# Side-chain preferences at a nanobody interface with an MmcQ/YjbR protein

The target is a bacterial DNA-binding protein of the MmcQ/YjbR family, or possibly one domain of it. Its site comprises two helical stretches and nearby loops, where aromatic side chains lie among charged ones. The binder is a 122-residue nanobody, numbered sequentially rather than by an antibody scheme. Nothing here is measured: all structures and effects are predictions.

Target sequence: MRTRKEVIEFCMSLKQVYEDYPFHDSNWTLMRHEMNKKTFAFIFERNGHIWVNIKCDPEWILVWRETYDSVVPAFHMNKKYWNSIILDGSVPDEDIKRMIGESYDLIQAGIRRQK

Starting nanobody: QVQLAESGGGLVQAGGSLRLSCAASGRIFDFILIGWFRQAPGKERDFVAGILNSRNKTYYADSVKGRFTITRDNYKNTLYLQMDSLKPEDTAVYYCKGLRYDRSTGRYEKVWGQGTLVTVSS

Every substitution is made in the binder, and each trial is compared with the parent sequence, the best design up to that point.

## Nonpolar contacts of the binding loops

Predicted affinity for the target after L99K is greatly reduced. In the parent, this CDR3 leucine packs against target E102. Lysine might seem a natural partner for glutamate, but the variant has no reliable binding mode, suggesting that nonpolar packing matters more here than opposite charge.

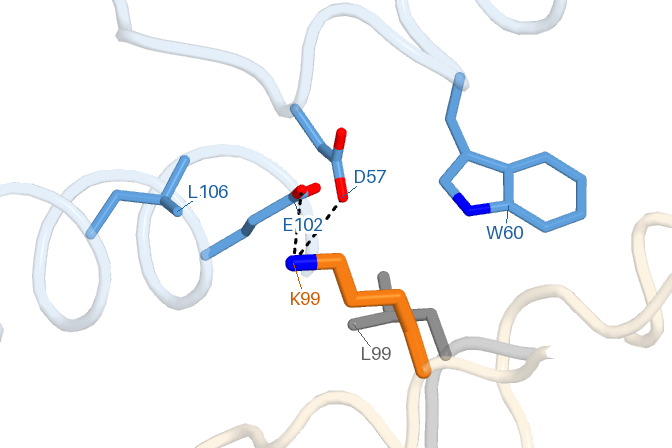
L99K near target D57, W60, E102 and L106, with the old side chain gray, the new one orange and target residues blue. Dashes in these pictures mark polar contacts in a single prediction; the text counts only contacts that most of the models share.

The variant combining L33K and S54L behaves in the model as a severely compromised binder. Binder L33 in CDR1 rests on target W60, V63 and W64, while S54 in CDR2 hydrogen-bonds to target D95. Placing a charge on a hydrophobic patch and removing a hydroxyl could each explain why no convincing complex forms.

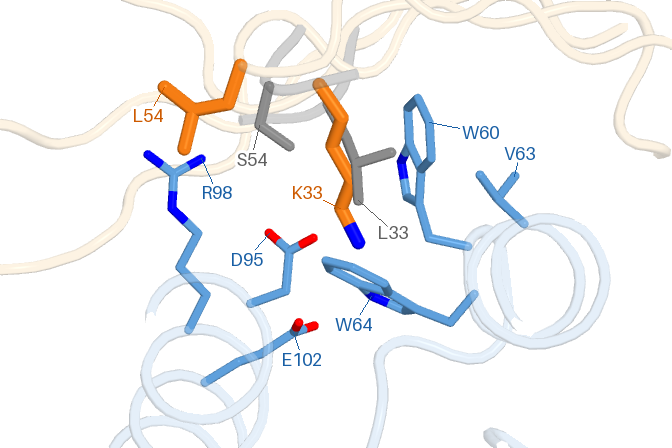
L33K and S54L with target W60, V63, W64, D95, R98 and E102.

G35P, compared with the parent sequence, is predicted to reduce affinity sharply. This CDR1 glycine only grazes target W60, and the variant cannot be placed with confidence. Proline restricts the backbone and removes an amide hydrogen, so it may distort the strand or crowd the tryptophan.

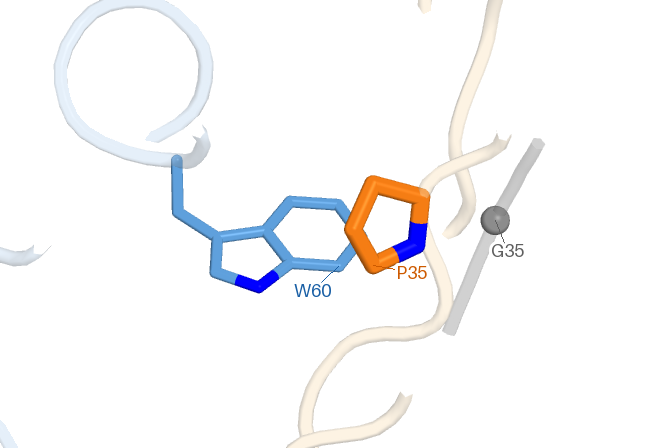
G35P overlaid on the parent pose beside target W60.

With L33F, modelled binding suffers badly. Phenylalanine keeps the nonpolar character suited to target W60, V63 and W64, yet the binding mode becomes uncertain. The rigid ring probably fits poorly in the space leucine occupies.

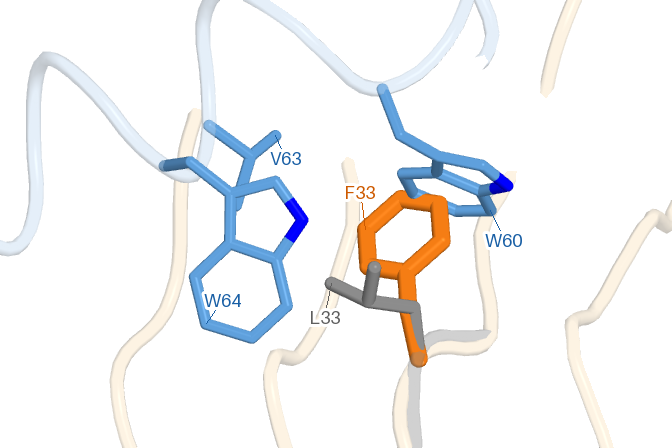
L33F overlaid on the parent pose with target W60, V63 and W64.

G35R is expected to strongly disfavor complex formation. A long, charged side chain replaces the glycine next to target W60, and no dependable arrangement emerges. Together with the proline result, this suggests that the position has little room for a side chain.

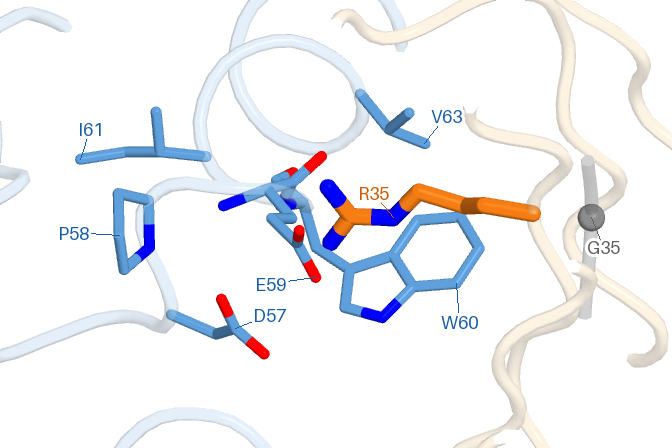
G35R overlaid on the parent pose near target D57, E59, W60 and V63.

Computed affinity following L33N turns out much lower. Asparagine is close to leucine in size but offers a polar amide to target W60, V63 and W64, and the complex is left poorly defined. The variants at binder position 33 together imply a need for both leucine's shape and its hydrophobicity.

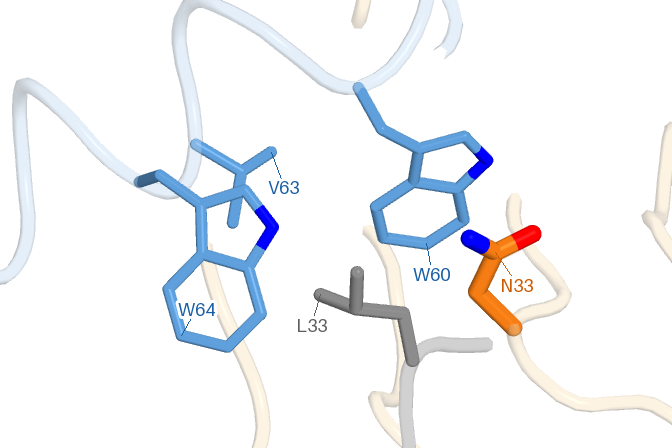
L33N with target W60, V63 and W64.

Predicted affinity after I32D together with L52T is greatly reduced. Binder I32 packs against target W64 and R98, and binder L52 against target W64 and T67. Both replacements are smaller and more polar, which plausibly uncovers the tryptophan. The variant has no credible binding mode, and neither change can be blamed alone.

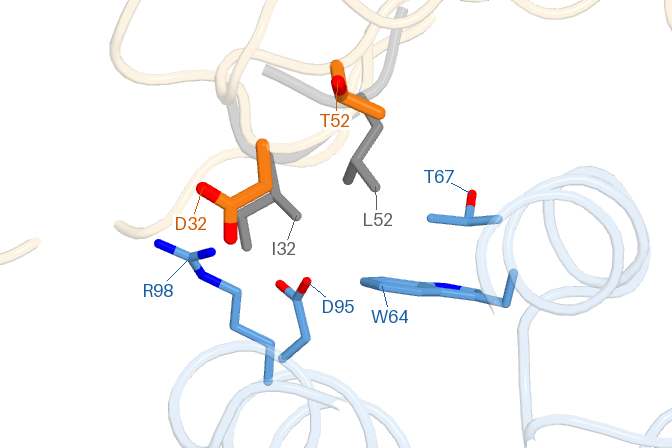
I32D and L52T overlaid on the parent pose with target W64, T67, D95 and R98.

## CDR3 and the acidic surface

The variant carrying I34V and R107I behaves as a much poorer binder in the prediction, with no settled position on the target. Binder I34 makes only marginal contact with target W60, whereas R107 lies against target D105 and hydrogen-bonds to target Q108. Losing that polar side chain is the more obvious explanation, although the valine may also disturb internal packing.

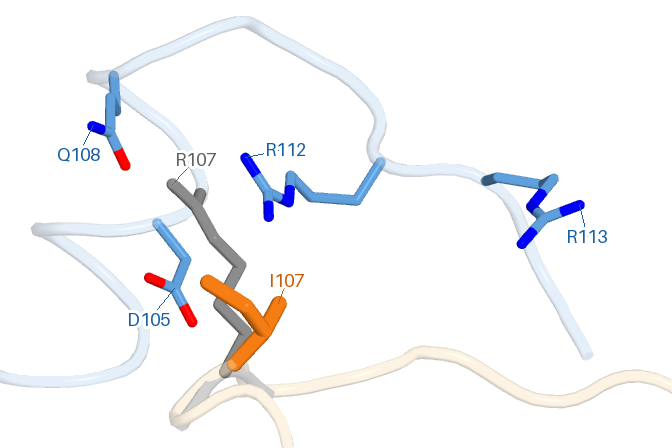
R107I with target D105, Q108, R112 and R113.

K110Q, compared with the parent sequence, is predicted to enhance affinity greatly. The CDR3 lysine forms a salt bridge with target D57. Glutamine still packs against that residue and hydrogen-bonds to target D57, W60 and E102. Its amide can both donate and accept hydrogen bonds, and may be easier to bury than a charge. K110Q enters the parent sequence.

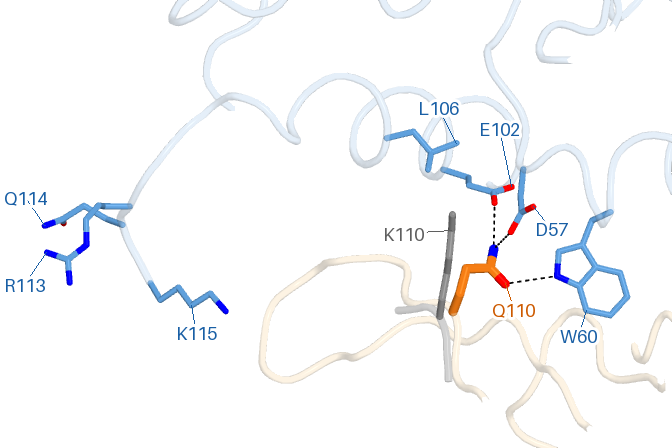
K110Q with target residues including D57, W60 and E102.

With L99N, computed binding suffers heavily. Where leucine packs against target E102, asparagine hydrogen-bonds to it and also touches target W60. These contacts look favorable and do not themselves explain the decline. As with lysine, a polar group seems a poor exchange for the nonpolar leucine.

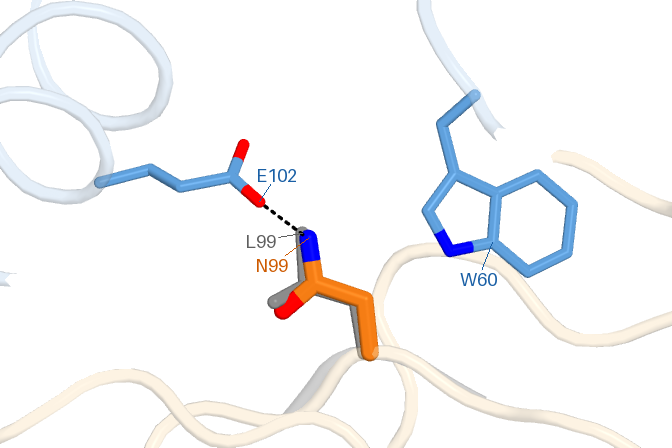
L99N with target W60 and E102.

R107D with Y108L is expected to strongly disfavor complex formation, and yields no trustworthy structure of the complex. Binder Y108 lies across target R98, G101, E102 and D105, with a backbone hydrogen bond to the last. Leucine would cover less of this helix, while aspartate at binder position 107 would bring a like charge toward target D105. Either could be responsible.

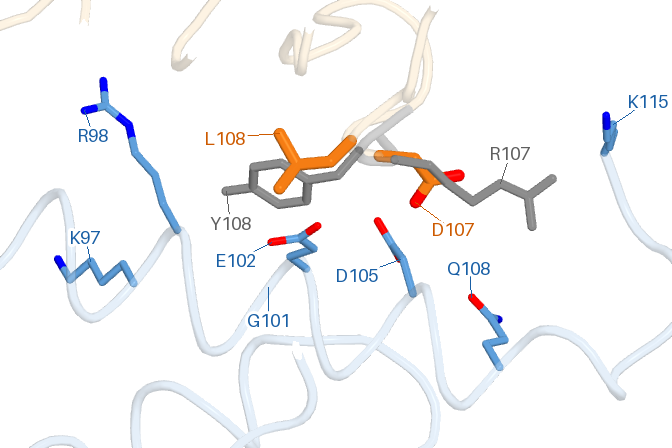
R107D and Y108L overlaid on the parent pose near target R98, G101, E102, D105 and Q108.

## CDR2 and CDR3 along the helices

Modelled affinity following L52F turns out higher. Phenylalanine contacts target W64 and T67 as leucine does, presumably with a broader surface. Its neighbors adjust: binder S54 switches its hydrogen bond from target D95 to R98, and binder L33 loses contact with target V63. L52F is carried forward alongside K110Q.

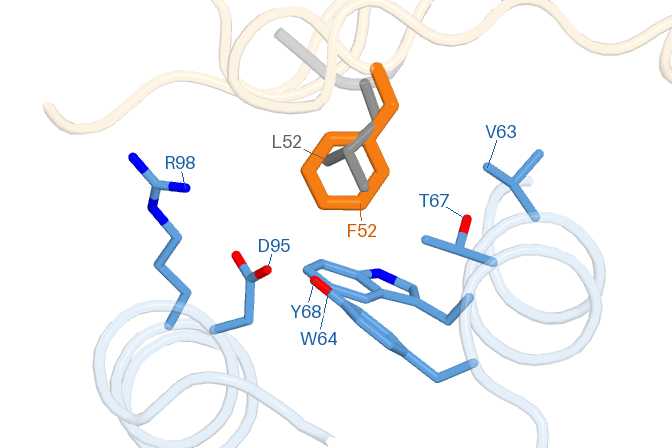
L52F with target V63, W64, T67, Y68, D95 and R98.

Predicted affinity after F52I and Y108R is greatly reduced. The pair removes one aromatic ring from target W64 and T67 and another from target R98, G101 and E102, leaving the binding mode unresolved. The new arginine could also be repelled by target R98, but the two effects cannot be separated.

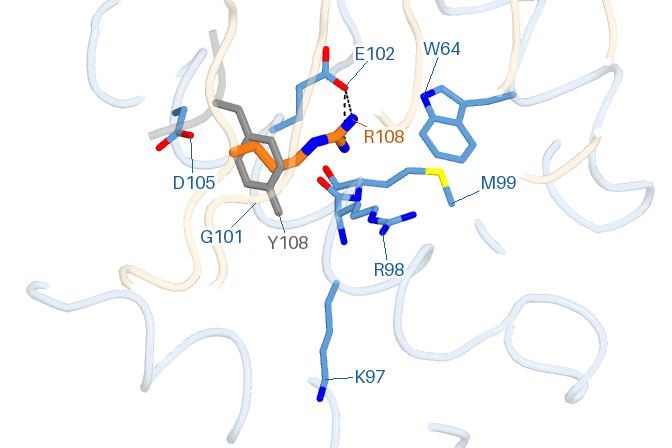
Y108R with target residues including R98, G101, E102 and D105.

The variant with S54Y and G106I behaves in the model as a far weaker binder. Tyrosine keeps serine's hydrogen bond to target R98, packs against that residue and adds a bond to target D95. Isoleucine makes no persistent target contact, where glycine brushes target D105. The contacts do not account for the loss; replacing the flexible glycine might strain CDR3.

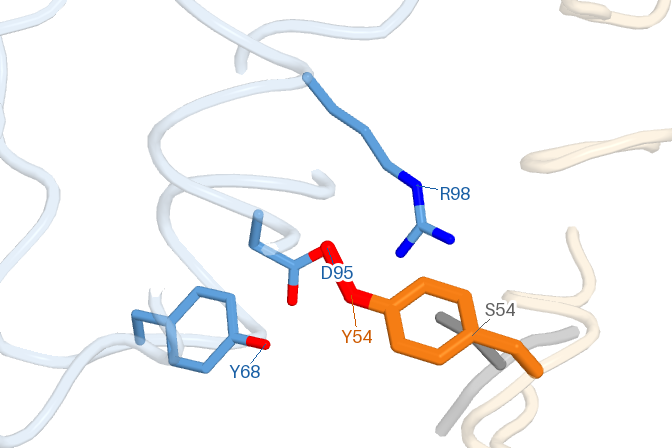
S54Y with target Y68, D95 and R98.

R107K, compared with the parent sequence, is predicted to roughly preserve affinity. Lysine retains the packing against target D105 and the hydrogen bond to target Q108, and adds a salt bridge with the former. Either long, basic side chain appears adequate, and the parent keeps arginine.

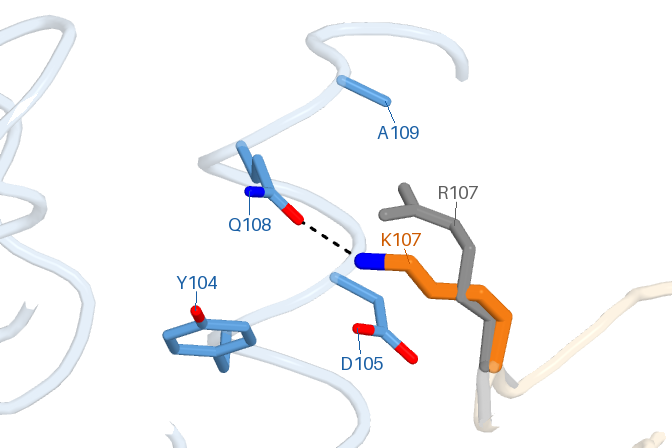
R107K with target Y104, D105, Q108 and A109.

With R55S, predicted binding suffers severely. This CDR2 arginine hydrogen-bonds to target Y68 and forms a salt bridge with target D95. Serine lacks both the reach and the charge, which probably explains why the variant finds no well-defined place on the target.

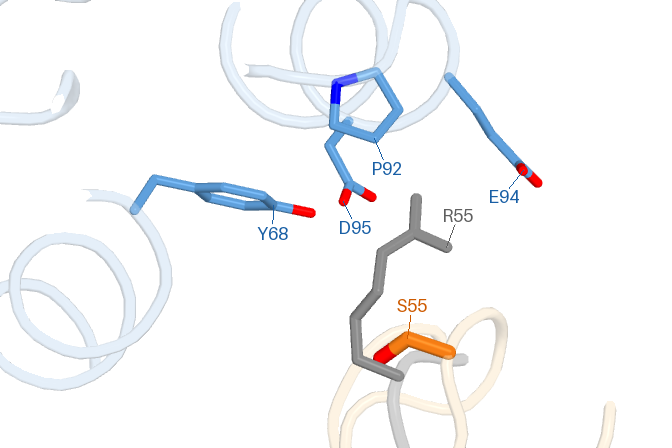
R55S with target Y68, P92, E94 and D95.

## The base of CDR3

F29L together with K97N is expected to favor complex formation. Neither residue at binder position 29 has lasting target contact. Binder K97 forms salt bridges with target D57 and E59 and packs against target W60, whereas asparagine hydrogen-bonds to that tryptophan. Binder Q110 trades its bonds to target W60 and E102 for one to E59. In the framework, binder F47 gains packing on target W60, and binder W112 on target E59. The smaller residue at position 97 may allow closer seating, though its contribution is not isolated. Both substitutions join the parent sequence.

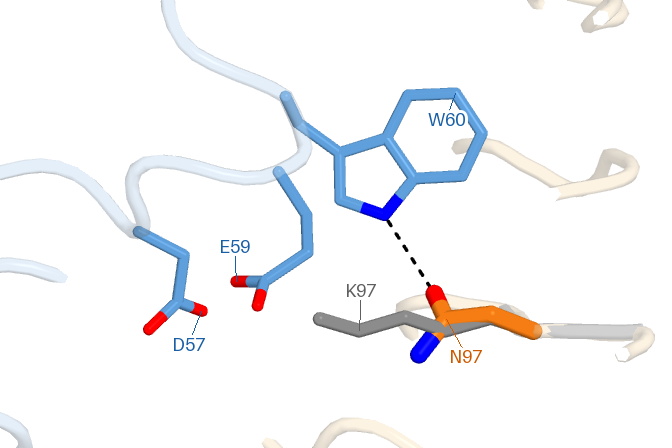
K97N with target D57, E59 and W60.

Computed affinity following N97M turns out much lower. Methionine cannot reproduce the amide's hydrogen bond to target W60, and no reliable complex is obtained. A short polar side chain seems to suit this position better than a longer nonpolar one, so asparagine stays.

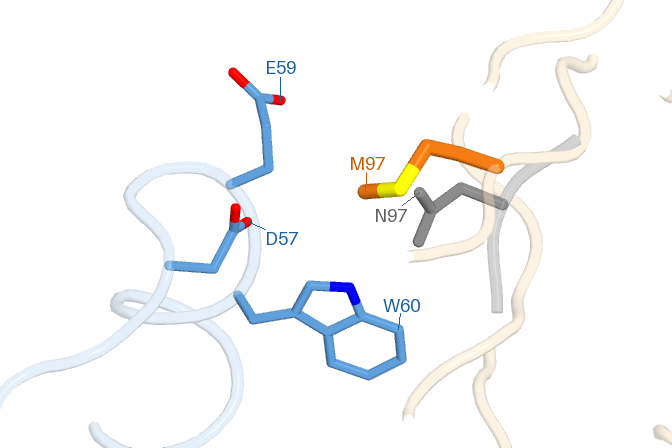
N97M with target D57, E59 and W60.

## What the target asks of a binder

The best design carries F29L, L52F, K97N and K110Q. It is predicted to bind far better than the starting nanobody, with a confidently modelled interface.

Final sequence: QVQLAESGGGLVQAGGSLRLSCAASGRILDFILIGWFRQAPGKERDFVAGIFNSRNKTYYADSVKGRFTITRDNYKNTLYLQMDSLKPEDTAVYYCNGLRYDRSTGRYEQVWGQGTLVTVSS

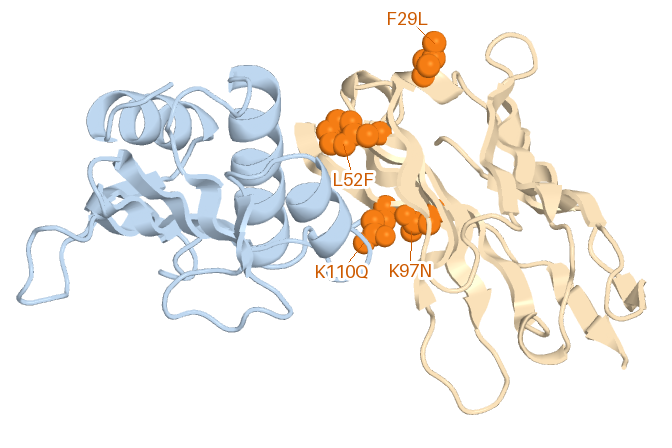
The final complex, with the target pale blue, the binder pale orange and side chains that differ from the start as orange spheres.

The predictions favor well-fitted nonpolar cover for target W60, V63, W64 and T67. The binder supplies it through leucine at 33, phenylalanine at 52 and glycine at 35, supported by F37, F47 and Y59, which are untested. On the other helix, they favor leucine at binder position 99 against target E102. Binder I32 and Y108 also pack there, although both are varied only in combination with other changes.

Near target D57, E59 and W60, neutral amides are favored over lysines despite the acidic surroundings: clearly at binder position 110, and more tentatively at 97. Long basic side chains suit the periphery, with arginine at binder position 55 reaching target Y68, and arginine or lysine at 107 meeting target D105 and Q108.

The predictions argue against polar or charged residues at binder positions 33 and 99, phenylalanine at 33, proline or arginine at 35, serine at 55 and methionine at 97. An added hydrogen bond or salt bridge does not by itself raise predicted affinity at this site.